A phenylalanine on a helical stretch of proteasome subunit beta type-3 from Picea mariana sits among leucines and positively charged side chains. This patch is the target site for a 116-residue nanobody.

Target sequence: MSIFEYNGSALVAMVGKNCFAIASDRRLGVQLQTIATDFQRIFKIHDKLYVGLSGLATDVQTLYQRFAFRHKLYQLREERNMRPETFASLVSALLYEKRFGPYFCQPVIAGLGEDDKPFICTMDSIGAKELAKDFVVAGTAAESLYGACESMYKPDMEPEELFETISQALLSSIDRDCLSGWGGHVYVVSPNQVIERTLKGRMD

Starting nanobody: EVKLVESGGGLVQPGGSLRLSCAASGSNFSSLLMGWYRQTPGKQRDLVADIYRGRGPSYGDSVKGRFTISRDNTKNTVYLQMNSLKPEDTAVYYCYGFNMDLTEYWGQGTQVTVSS

All structures and effects on binding described here come from calculation, not measurement. Residues are numbered sequentially along each chain, not by an antibody scheme. Every swap is in the nanobody, and each design is compared with its parent, the best design up to that point.

What does Y52T, in CDR2, do to the starting nanobody?

Prediction: It is strongly disfavored by the calculation. The binder's Y52 rests against the target's F69, whereas with threonine the model finds no reliable way to dock the nanobody. A short, branched side chain probably cannot replace the ring's broad surface. The parent stays.

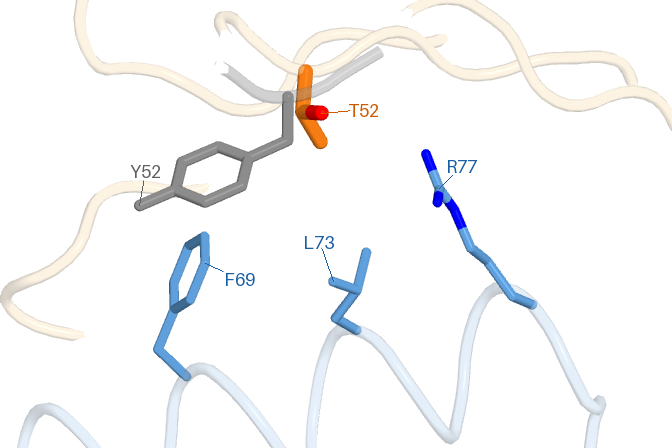
Y52T near target F69, L73 and R77, with the old side chain in gray, the new one in orange and target residues in blue. In every panel, a dashed line is a polar contact in that particular model; some don't hold up in repeat predictions, and the text doesn't count them.

How does M100S, in CDR3, fare?

Prediction: Computed binding goes up. Methionine lies against target F69, while serine only grazes F69 and Q65. These contacts do not explain why giving up packing helps. M100S is carried forward.

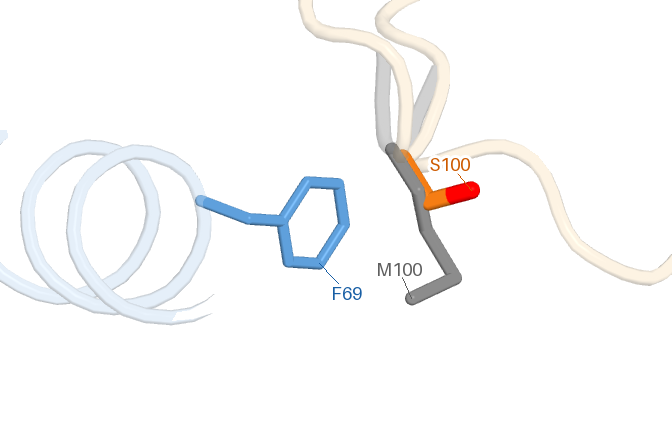
M100S beside target F69.

What happens with G56P/Y96M, in CDR2 and CDR3?

Prediction: The pair brings a large predicted loss, with no trustworthy pose. In the parent, the backbone of G56 hydrogen-bonds to target R77, and Y96 both contacts and hydrogen-bonds to target K72. Proline restricts the backbone and methionine lacks tyrosine's hydroxyl, so either could be responsible. Neither is kept.

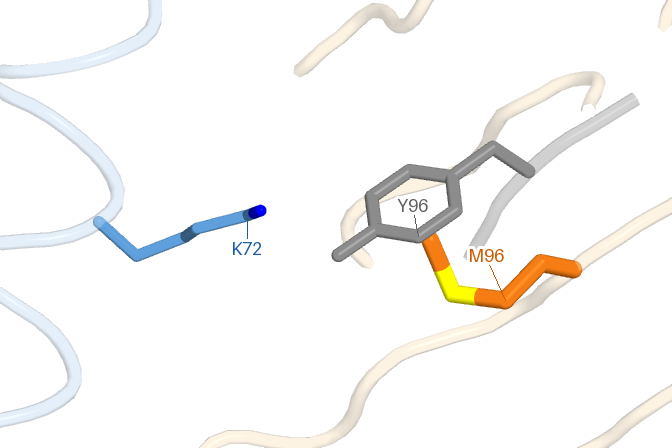
Y96M beside target K72.

What is the effect of S58F, in CDR2?

Prediction: This design is predicted to bind more weakly. Phenylalanine lies against target R77, as serine does, but the hydrogen bonds from binder G56 to R77 and from binder Y96 to target K72 disappear. Fitting the ring in may disturb this parent's arrangement, so the design is set aside.

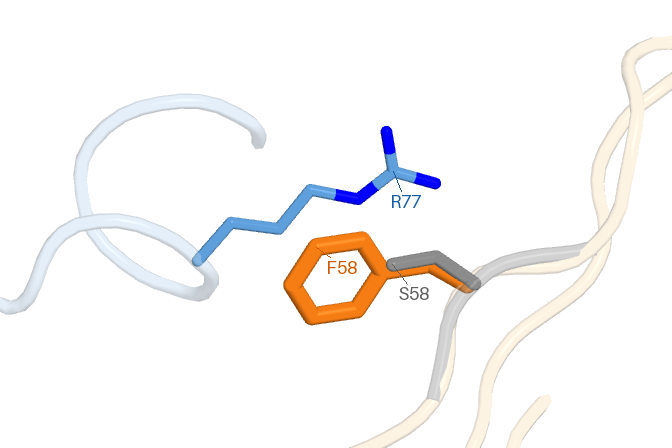
S58F beside target R77, with the old binder laid onto the new pose.

How does F98L, in CDR3, compare with the parent?

Prediction: It outperforms in silico. Leucine keeps the contacts with target F69 and K72, and the surroundings shift. Binder Y96 gives up its hydrogen bond to K72 and settles against target L76, which binder L33 and L47 leave. Binder D50 now packs against target R77, although binder R55 also comes near that like charge. The smaller side chain may let the surfaces fit better overall. F98L joins M100S in the parent.

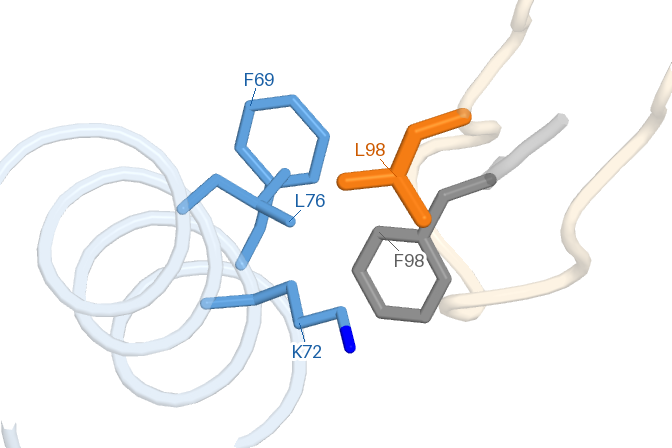
F98L among target F69, K72 and L76.

What follows from Y52R, in CDR2?

Prediction: Computed binding falls sharply, and the docking becomes uncertain. Arginine removes the aromatic partner of target F69 and adds positive charge to a binder facing a positive patch. Since neutral threonine also fares badly, the missing ring is the likely common cause. Y52 stays.

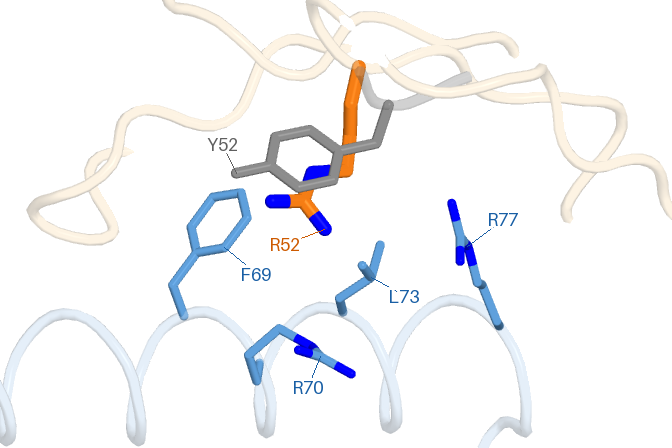
Y52R near target F69, R70, L73 and R77.

What about L98I, in CDR3?

Prediction: It underperforms badly in silico. Leucine sits against target F69 and K72, but its isomer yields no dependable complex. Isoleucine branches right next to the backbone, unlike leucine or phenylalanine, so shape seems to matter more than hydrophobicity alone. Leucine is retained.

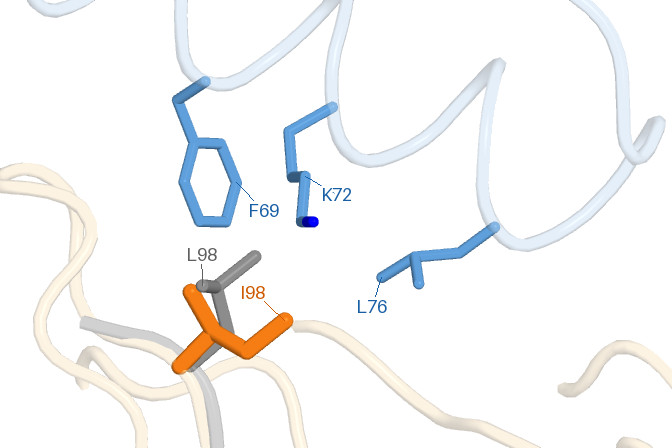
L98I near target F69, K72 and L76, with the variant laid onto the earlier design's pose.

How does the calculation treat Y52K, in CDR2?

Prediction: It is heavily disfavored. Tyrosine's contact with target F69 gives way to a complex the model cannot place with confidence. Lysine is flexible and charged and, like threonine and arginine, offers no aromatic ring, which again suggests that F69 needs one here. The parent stands.

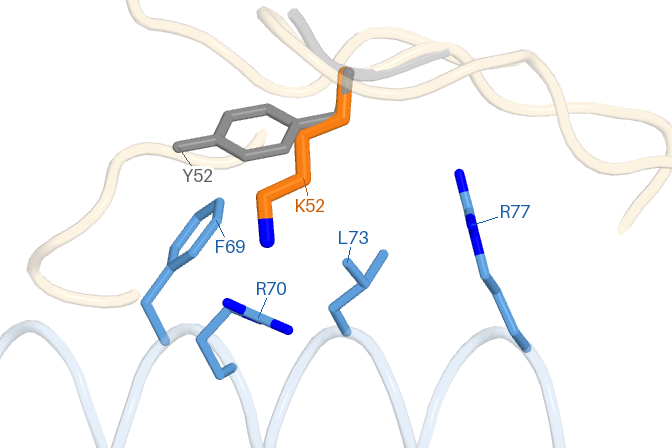
Y52K near target F69, R70, L73 and R77, with the variant laid onto the earlier design's pose.

What does D50E/L98V, in CDR2 and CDR3, do?

Prediction: The result is a steep predicted loss, without a credible pose. In the parent, D50 forms a salt bridge with target R77, and L98 meets target F69 and K72. Glutamate keeps the charge but reaches farther, while valine shares isoleucine's early branch. Valine is a plausible culprit, but the pair cannot separate the two effects. Both are dropped.

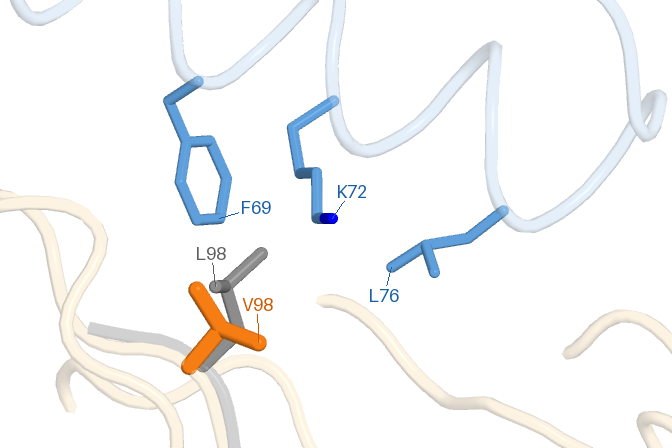
L98V near target F69, K72 and L76, with the variant laid onto the earlier design's pose.

What comes of R55E, in CDR2?

Prediction: The design is predicted to bind much more tightly. Arginine sits close to the target's R70 and R77, positive against positive, whereas glutamate forms a salt bridge with R70. Turning repulsion into attraction probably outweighs the accompanying loss of binder G56's backbone hydrogen bond to R77. R55E is carried forward.

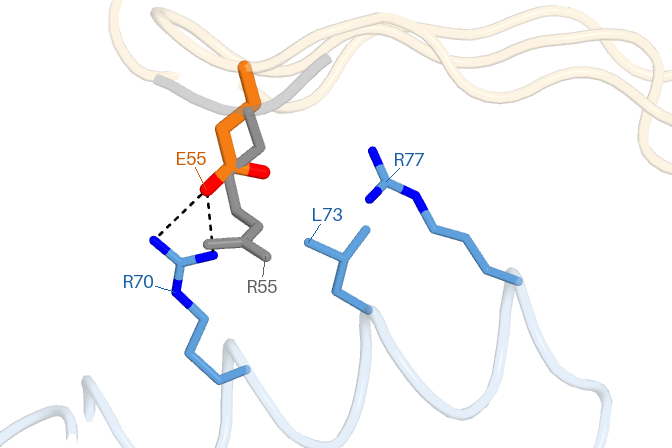
R55E near target R70, L73 and R77.

How does N99F/S100F, in CDR3, perform?

Prediction: Computed binding goes down. Binder position 99 only brushes target F69, before and after. At position 100, light contact with target Q65 and F69 becomes packing against Q65 alone. The rings may add bulk with little useful burial, though neither can be blamed individually. The parent is kept.

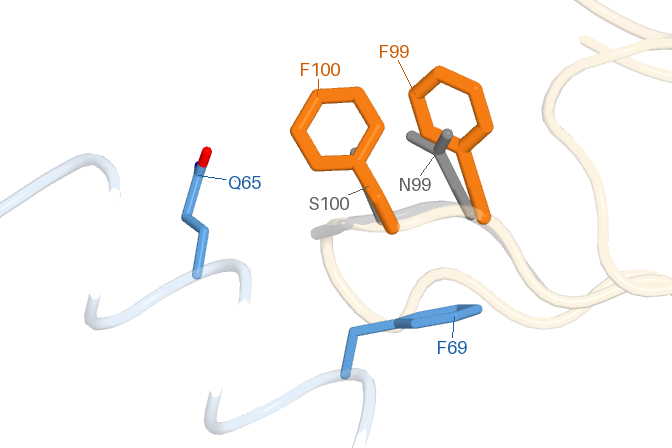
N99F/S100F near target Q65 and F69.

What is the result of L102F, in CDR3?

Prediction: The calculation strongly disfavors it. Phenylalanine touches the same target residues as leucine, A68, F69 and K72, but binder Y96 loses its contact with target L76. The larger, rigid ring may prop the surfaces apart. L102 remains.

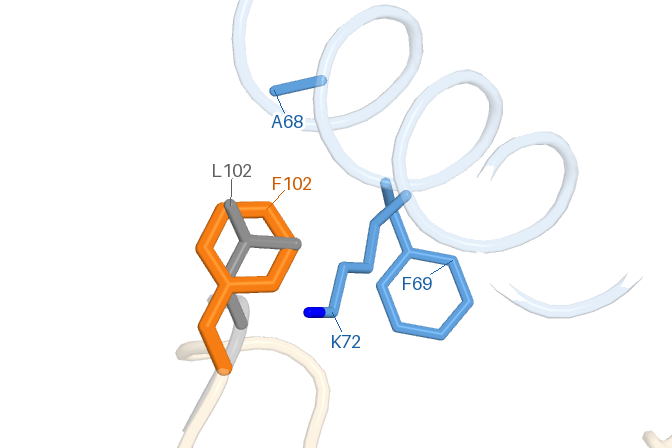
L102F against target A68, F69 and K72.

What does D101E, in CDR3, do?

Prediction: Computed binding is essentially unchanged. Both acids make only glancing contact with target Q65, so the extra length apparently finds nothing to engage. The swap is not adopted.

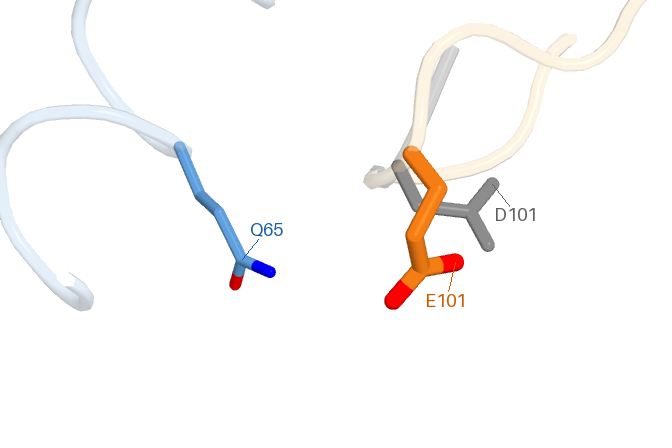
D101E beside target Q65.

And S100G, also in CDR3?

Prediction: It performs about level with the parent in silico. Serine skims target Q65 and F69, while glycine makes a backbone hydrogen bond to Q65. Glycine's added flexibility might offset that bond. Serine stays.

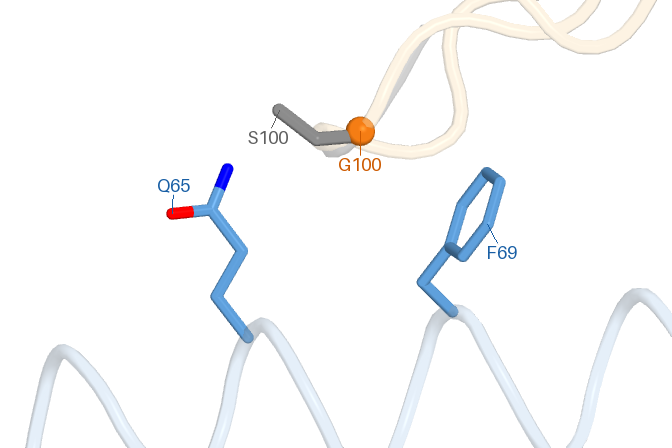
S100G near target Q65 and F69.

Where does E104K, in CDR3, leave the design?

Prediction: It is predicted to bind far more weakly. Glutamate forms a salt bridge with target K72, and lysine puts a like charge there instead. This mirrors R55E and supports the inference that the site favors acids opposite its basic residues. E104 is retained.

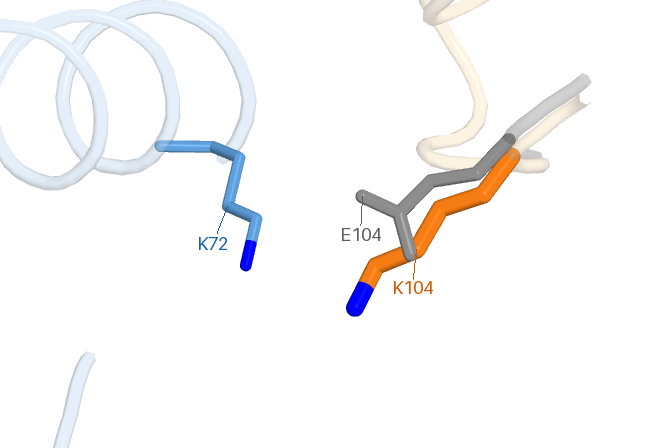
E104K beside target K72.

How does G54D/S58F, in CDR2, fare?

Prediction: The pair gives a predicted gain. Binder position 54 has no lasting target contact as either residue, and position 58 lies against target R77 before and after. S58F alone is disfavored in an earlier parent, but the two hydrogen bonds it costs there have since been lost through other swaps. Aspartate might also help through longer-range attraction to the positive patch. Neither swap can be credited alone, and both are carried forward.

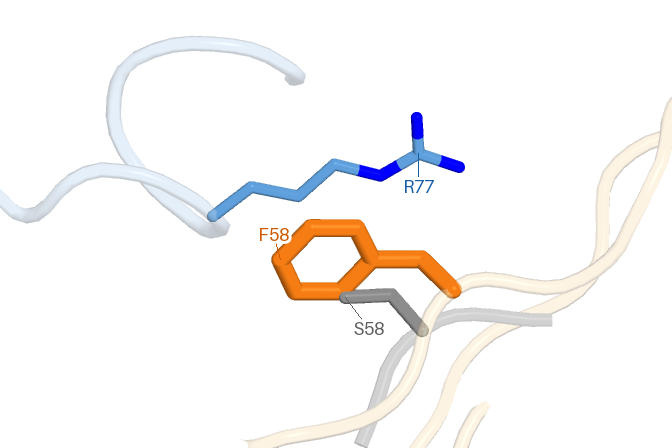
S58F beside target R77.

What is the effect of S100L, in CDR3?

Prediction: The calculation is indifferent. Leucine packs against target Q65 and F69, which serine hardly reaches, yet the added contact brings no clear benefit. Side-chain size alone therefore seems unable to account for the earlier M100S gain. The parent stays.

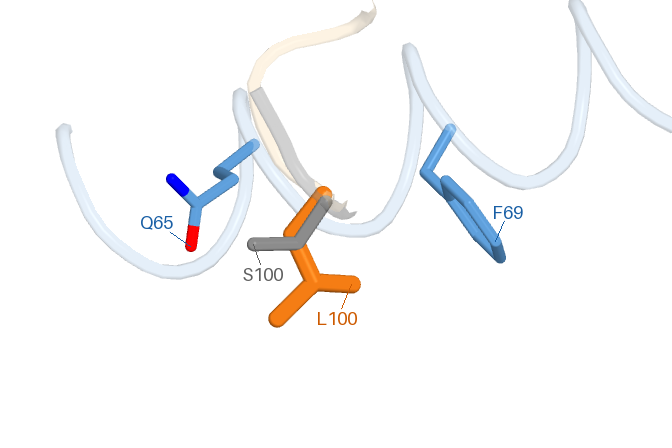
S100L near target Q65 and F69.

The best design overall carries G54D/R55E/S58F/F98L/M100S. It is predicted to bind much more tightly than the starting nanobody, and its interface is modelled with confidence.

Final nanobody: EVKLVESGGGLVQPGGSLRLSCAASGSNFSSLLMGWYRQTPGKQRDLVADIYRDEGPFYGDSVKGRFTISRDNTKNTVYLQMNSLKPEDTAVYYCYGLNSDLTEYWGQGTQVTVSS

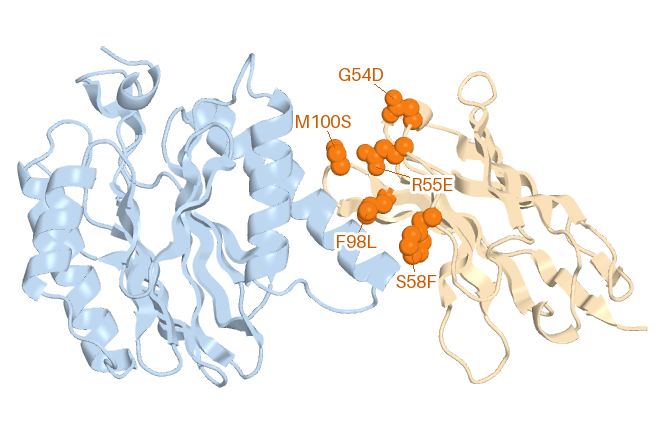
The whole final complex, with the target in pale blue, the binder in pale orange and the side chains that differ from the start as orange spheres.

The predictions favor a well-fitted hydrophobic core around target F69. On the binder, that means tyrosine at 52, against target F69 and R70, and leucines at 98 and 102, against target F69 and K72. Binder L33 and Y96 cover target L73 and L76.

Around that core, the calculation favors acids facing the target's positive charges: binder E55 with R70, D50 with R77 and E104 with K72. Binder F58 also lies against R77, but is favored only alongside G54D in the later parent. Binder position 100 accepts serine, glycine or leucine about equally, and 101 takes either acid.

The predictions argue against replacing the ring at binder position 52 with a small polar or basic side chain, branching next to the backbone at 98, phenylalanine at 102, and positive charge at 55 or 104.